# Mutational analysis of a nanobody designed against an 8-oxo-dGTP diphosphatase

The target was 8-oxo-dGTP diphosphatase from a Candidatus Bathyarchaeota archaeon.

Target sequence: MPSTVPIPMITVAGGIIQKDDKILIAQRHRDDTHGLKWEFPGGTLKPDECGEDGVVREIMEELGIVVDVVCYYGSYTEPPLRILYYLLRYVSGEIRLTEHEQANWITKDELLDYDLLSGDLIIAQNLLSHPKNPLSR

Starting nanobody, numbered sequentially along the chain: QVQLQESGGGLVQAGGSLRLSCAASGNISSIDVMGWYRQAPGKEREFVAAITSRGITQYADSVKGRFTISRDNAKNTVYLQMNSLKPEDTAVYYCASISKPYWGQGTQVTVSS

Co-folded model of the target and the binder:
């Protein structure tokens, strides 16, 4: 086999954060890859970090809020990227943006009004198609 | 697989101070966000404070300005400095890893008027 090297997977964890009847979405910084697109907030996992640990850490570091993990929701894979999505419950704090342009608490019905990243769009469509998903308080 | 051991609870008069400690051991290399919850008799457990390994902190509104969370990463220990204590702070205080919660056994804090 000539010089083919497998591309290592980069694992990201994203959070579907619920507060009352609302979900948090955040707009990527304009200087980031896919700048100004909207996403479920999160970030790249550390080596040996599970998705639950990483998503809680990233949200606290990037948004200044504390969340609980309700459950794993699903994943989106577009090599070399794999995103693990978690349903999360807001616990405490006021949003303080360190990495994002803005963040909005929106209703589930408003999700498709936003210019979402490809993986996040698929997750948003799935949330809207399955009204029995555990997004309750 | 993770052990959390609280200490430092006790009886104190209103206006006083206590410092709680939480030592973490076991398979802790991936655990980042640590914190404190509390539960008063007949009430649900409530969030008190959290801290990341980088030192980013968050507090419940009811304790802001009175409580300070800190950590010593070399000792895998998280601290809660509780000042200006009120009778409403009386509770069992639990150390926790926030994300997939491992809980300590709890330590009683009683604030007398």
């Amino acid at each position: 086999m000539p010089s083919t090297v497998p591309i290592p997977m980069i694992t990201v964890a994203g959070g579907i954060i619920q507060k009352d009847d609302k979900i948090l979405i955040a707009q990527r910084h304009r200087d980031d890859t896919h700048g100004l697109k909207w996403e479920f907030p999160g970030g790249t996992l550390k080596p040996d970090e599970c998705g639950e640990d990483g998503v809680v850490r990233e949200i606290m570091e990037e948004l200044g809020i504390v969340v609980d993990v309700v459950c794993y929701y699903g994943s989106y894979t577009e090599p070399p990227l794999r995103i693990l999505y978690y349903l999360l419950r807001y616990v405490s704090g006021e949003i303080r943006l360190t990495e994002h342009e803005q963040a909005n608490w929106i209703t589930k019905d408003e999700l498709l009004d936003y210019d979402l990243l490809s993986g996040d769009l698929i997750i948003a469509q799935n949330l809207l198609s399955h009204p029995k998903n555990p997004l309750s308080r | 697989q993770v052990q959390l051991q609280e200490s430092g609870g006790g009886l104190v008069q209103a206006g006083g101070s206590l410092r709680l400690s939480c030592a973490a051991s076991g398979n802790i290399s991936s655990i980042d966000v640590m914190g404190w919850y509390r539960q008063a008799p007949g009430k649900e457990r409530e969030f008190v404070a959290a801290i990341t390994s980088r030192g980013i902190t968050q507090y419940a509104d009811s304790v802001k300005g009175r409580f300070t969370i800190s950590r010593d990463n070399a000792k895998n220990t998280v601290y809660l400095q509780m000042n200006s204590l009120k009778p409403e702070d009386t509770a069992v205080y639990y150390c926790a890893s926030i994300s997939k919660p491992y809980w300590g056994q709890g330590t009683q804090v009683t604030v007398s008027s």

All structures were modeled, and every effect on binding is a prediction rather than a measurement.

## 1. T57W

Introducing T57W left predicted binding essentially unchanged. In the binder's CDR2, Thr57 grazed target Met60, and the much larger tryptophan only brushed Met60 and Arg96, suggesting a peripheral position. The starting design remained the current lead.

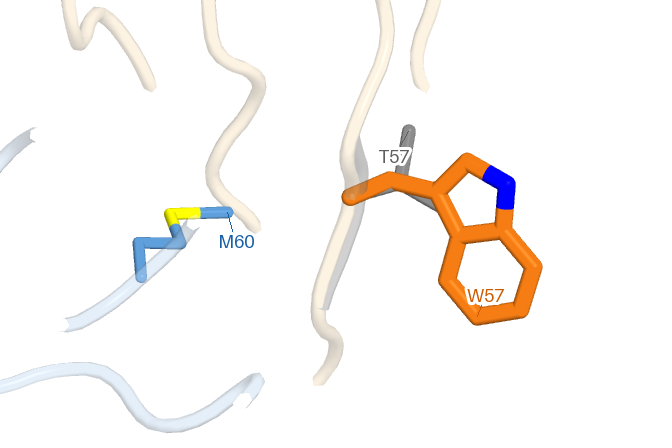
T57W near target Met60, with the old side chain gray, the new one orange and target residues blue. Throughout, dashed lines are the polar contacts of just the one model drawn; the text follows the consensus of the predictions, so the two can differ.

## 2. V33I and S53N

The affinity of the V33I/S53N mutant was estimated to be lower than that of the current lead. Binder Val33 (CDR1) had rested against target Val56 and Arg57, while Ser53 (CDR2) skimmed target Lys46. Both replacements added bulk, but the mutant could not be placed reliably, and neither could be singled out.

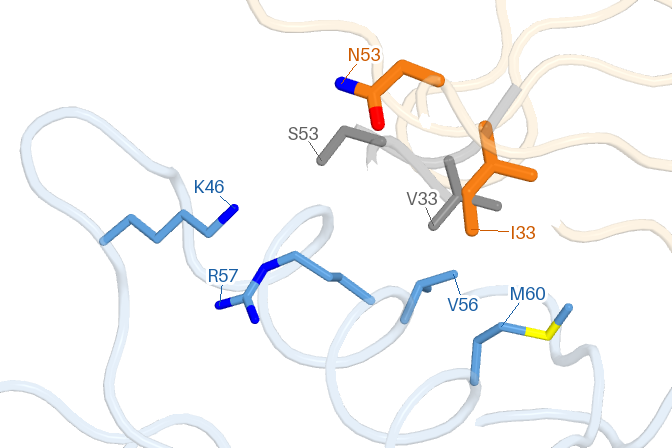
V33I and S53N with target Lys46, Val56, Arg57 and Met60.

## 3. S30I

S30I appeared to hurt predicted binding. Binder Ser30 (CDR1) lay at the edge of target Asp48, Glu49 and Asp53. The mutant's binding mode was uncertain, but a bulky hydrophobic group plausibly suited this acidic patch poorly.

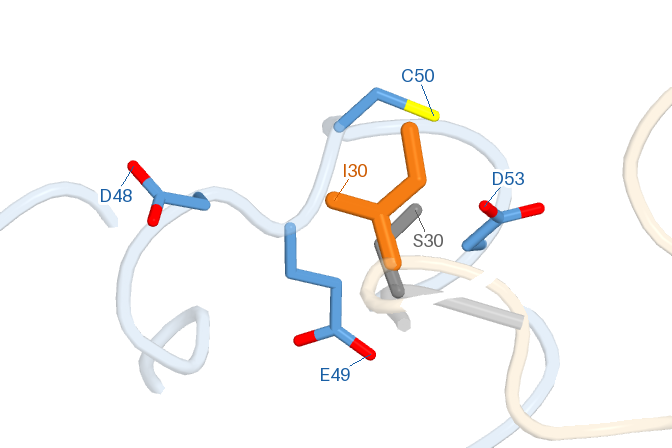
S30I beside target Asp48, Glu49, Cys50 and Asp53.

## 4. R54H

R54H made computed binding weaker. Binder Arg54 (CDR2) had formed a salt bridge with target Glu61, and no dependable complex emerged with histidine. Being shorter and mostly uncharged, histidine probably could not maintain that pairing.

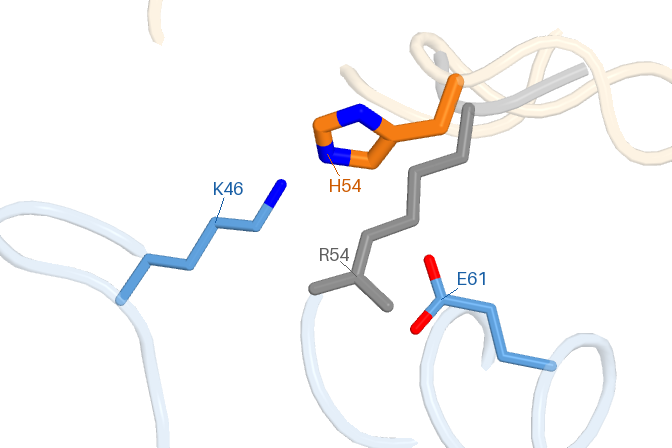
R54H with target Lys46 and Glu61.

## 5. S53D and K100H

When S53D and K100H were introduced together, predicted binding was impaired. Binder Ser53 had lightly contacted target Lys46, and Lys100 (CDR3) had grazed target Glu52 and Asp53. The mutant's placement was unresolved. The pair made the binder more negative against a largely acidic surface, a possible cause that could not be assigned to either mutation alone.

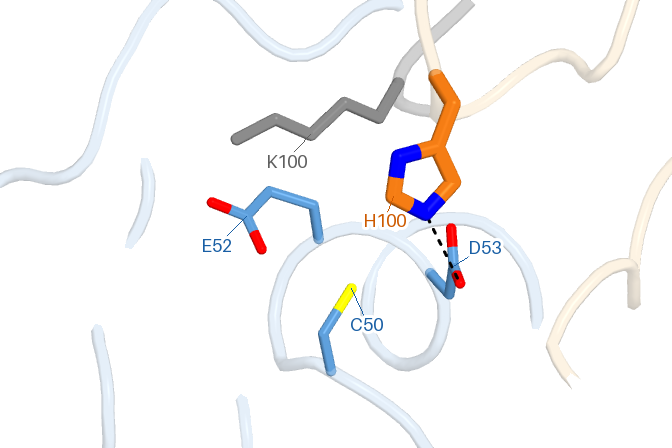
K100H near target Cys50, Glu52 and Asp53.

## 6. T52K

The T52K mutant was estimated to have lower affinity than the current lead. Binder Thr52 (CDR2) had packed against Met60 on a target helix. Lysine yielded no trustworthy arrangement, perhaps because a long, charged side chain could not fit where the compact threonine met methionine.

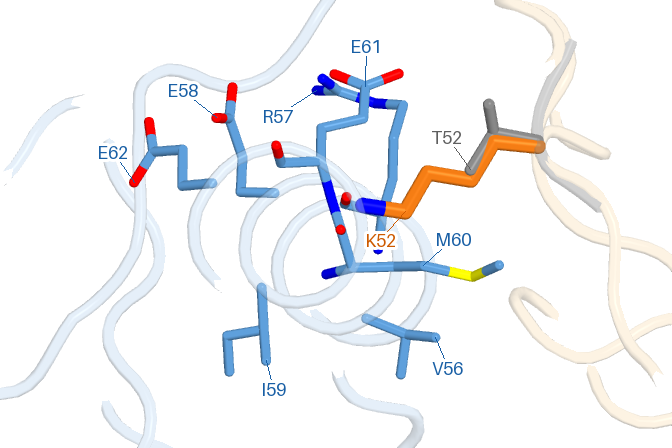
T52K, overlaid on the earlier design's pose, with target residues Val56 through Glu62.

## 7. K100R

K100R appeared to help predicted binding. Whereas binder Lys100 had only skimmed target Glu52 and Asp53, arginine packed against Cys50 and Glu52, and neighboring binder Ser99 also gained contact with Glu52. The broad guanidinium group probably offered more contact surface while keeping a positive charge beside the acidic residues. This mutant became the current lead.

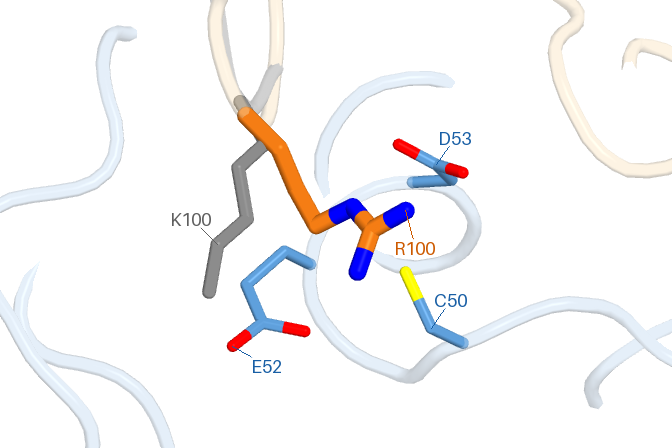
K100R with target Cys50, Glu52 and Asp53.

## 8. D32Q and I51L

D32Q with I51L made computed binding much weaker. Binder Asp32 (CDR1) had formed a salt bridge with target Lys46 and leaned on Arg57, despite lying near the like-charged Glu61. Binder Ile51 (CDR2) had scarcely reached target Met60. The mutant could not be positioned with confidence. Loss of the salt bridge was a plausible cause, although I51L might also have disturbed CDR2.

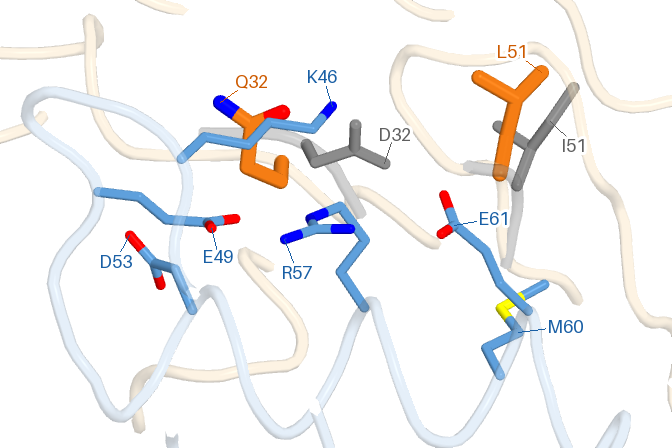
D32Q and I51L with target Lys46, Arg57, Met60, Glu61 and nearby residues.

## 9. I98S

Introducing I98S severely impaired predicted binding. Binder Ile98 (CDR3) had made a hydrophobic contact with target Val56. No reliable binding mode was found with serine, which was probably too small and polar to cover the valine.

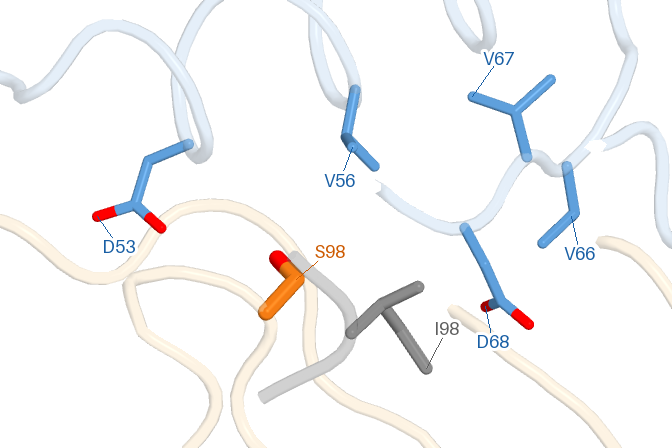
I98S, overlaid on the earlier design's pose, near target Asp53, Val56, Val66 and Asp68.

## 10. Q58N

The affinity of the Q58N mutant was estimated to be far higher than that of the current lead. Binder Gln58 (CDR2) had hydrogen-bonded to the backbone of target Gly64 and packed against Val66, Ser92 and Gly93. Asparagine gave up the Gly93 contact, kept the others and added hydrogen bonds to the backbone and side chain of Ser92.

The shorter amide apparently fitted this site better, outweighing the loss of binder Tyr59's backbone hydrogen bond to target Ser92 and binder Ser99's contact with target Glu52. Q58N joined K100R in the current lead.

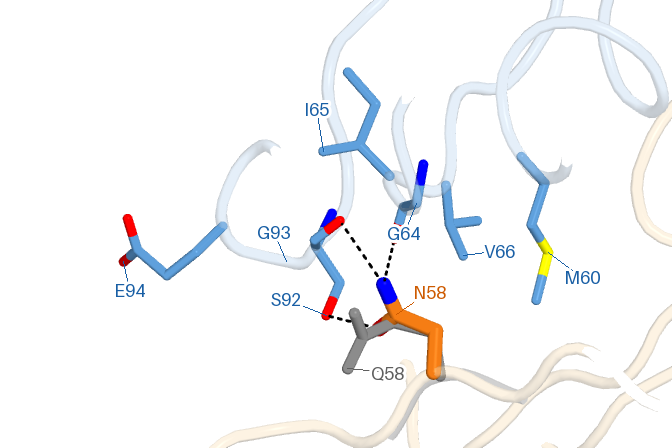
Q58N with target Gly64, Val66, Ser92, Gly93 and nearby residues.

## 11. I98F

I98F appeared to hurt predicted binding. Binder residue 98 left target Val56, packed against Val66 and Asp68, and formed a main-chain hydrogen bond with Val69. Binder Ala50 gained contact with target Val66, and Ser99 traded target Val56 for Glu52, while Asn58 lost its bond to the target Ser92 backbone. Together with I98S, this suggested that covering Val56 required a hydrophobic side chain of moderate size.

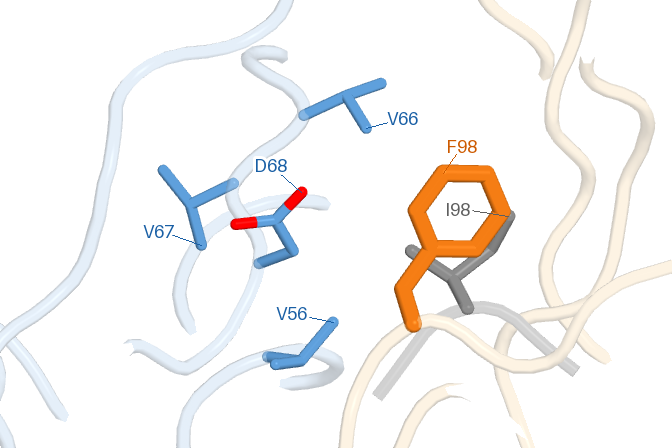
I98F with target Val56, Val66, Val67 and Asp68.

## 12. R54K and I56G

R54K with I56G made computed binding much weaker. Binder Lys54 kept the salt bridge to target Glu61 but lacked arginine's packing against it. In CDR2, Ile56 had grazed target Met60 and Glu61, whereas glycine grazed only Met60. Binder Tyr59 regained its bond to target Ser92. These modest contact changes did not explain so large a decline, though glycine might have loosened the loop.

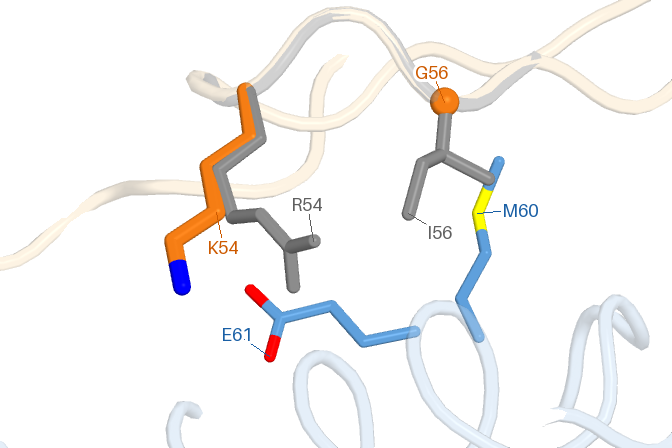
R54K and I56G beside target Met60 and Glu61.

## 13. R54K and S99G

When R54K and S99G were introduced together, predicted binding improved greatly. Binder Lys54 retained both packing and the salt bridge with target Glu61. In CDR3, Ser99 had hydrogen-bonded to target Asp53 and packed against Asp53 and Val56, whereas glycine only brushed these residues, Glu52 and Val69. New hydrogen bonds linked binder Ser30 to the target Cys50 backbone, binder Tyr37 to target Asp68, and the binder Arg100 backbone to target Asp53.

Glycine may have let CDR3 settle more favorably, although neither mutation was tested alone. Lysine's acceptance here also pointed to I56G as the likelier liability in the preceding mutant. Both R54K and S99G were carried into the current lead.

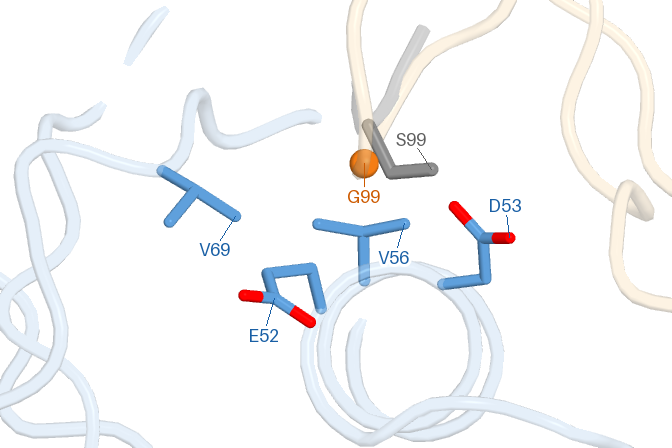
S99G with target Glu52, Asp53, Val56 and Val69.

## 14. S30G

The S30G mutant's estimated affinity was close to that of the current lead. Binder Ser30 had hydrogen-bonded to target Asp53 and the Cys50 backbone, whereas glycine merely skimmed Asp48, Glu49 and Asp53. The packing of binder Arg100 shifted from target Glu52 to Asp53. Given the S30I result, small size seemed to matter more here than hydrogen bonding. Serine was retained.

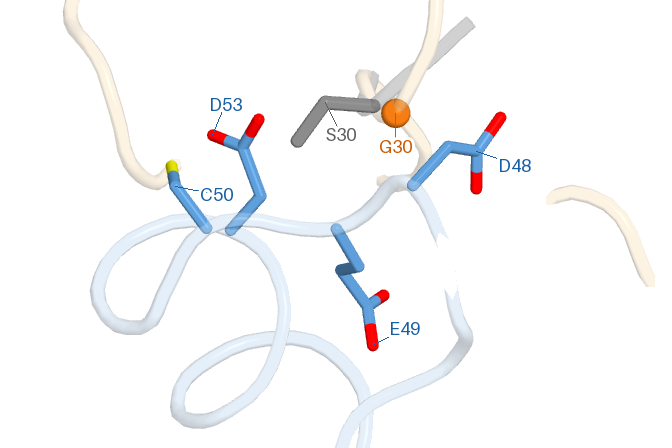
S30G beside target Asp48, Glu49, Cys50 and Asp53.

## 15. I56T

I56T appeared neutral for predicted binding. Binder Ile56 had packed against target Glu61, and threonine hydrogen-bonded to it instead. Binder Thr52 gained contact with Glu61, but Lys54 lost its salt bridge, so the changes may have offset one another. Isoleucine was retained.

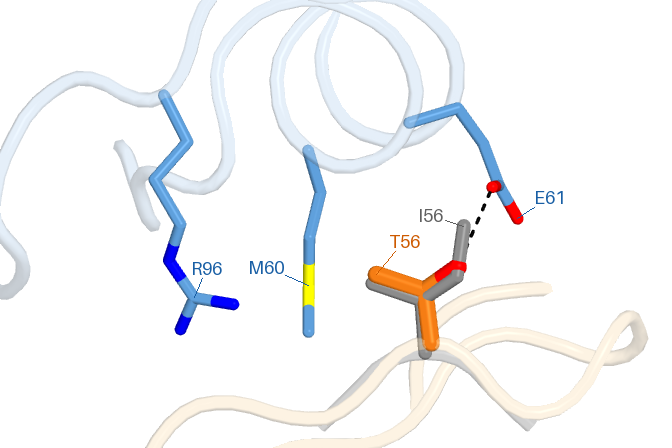
I56T with target Met60, Glu61 and Arg96.

## Final design and target preferences

The best design carried R54K, Q58N, S99G and K100R. Its interface was modeled with confidence, and its predicted binding was far better than that of the starting nanobody.

Final sequence: QVQLQESGGGLVQAGGSLRLSCAASGNISSIDVMGWYRQAPGKEREFVAAITSKGITNYADSVKGRFTISRDNAKNTVYLQMNSLKPEDTAVYYCASIGRPYWGQGTQVTVSS

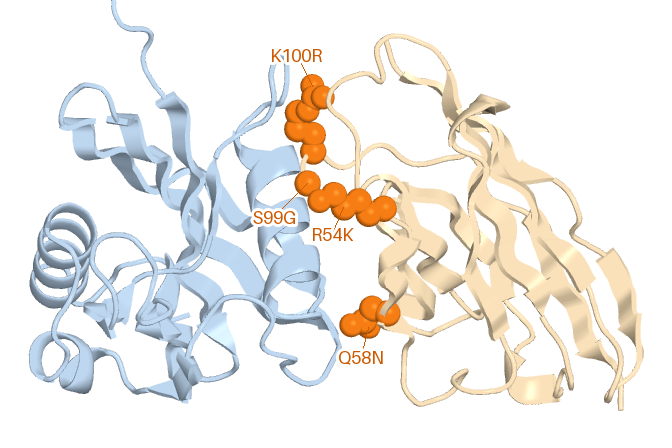
The final complex, with the target pale blue, the binder pale orange and side chains that differ from the start shown as orange spheres.

The predictions favored compact binder side chains over the target helix, with Val33 and Ile98 on Val56, and Ala50 and Thr52 on Met60. Around them, complementary charges paired binder Asp32 with target Lys46, Lys54 with Glu61, and Arg100 with Asp53. A short amide at binder position 58, bonding to target Gly64 and Ser92, gave the largest gain from a single mutation. Glycine at 99 was favored in combination with Lys54. Binder framework residues Tyr37 and Phe47, never varied, met target Asp68 and the Val66, Val91 and Ser92 patch, respectively.

The binder tolerated glycine at 30, threonine at 56 and tryptophan at 57. The predictions argued against hydrophobic bulk at 30, lysine at 52, histidine at 54, and either a small polar or a large aromatic residue at 98. Removing the charge at 32, placing glycine at 56 and the changes at 33, 51 and 53 also looked unfavorable, as did histidine at 100, but each was examined only alongside another mutation.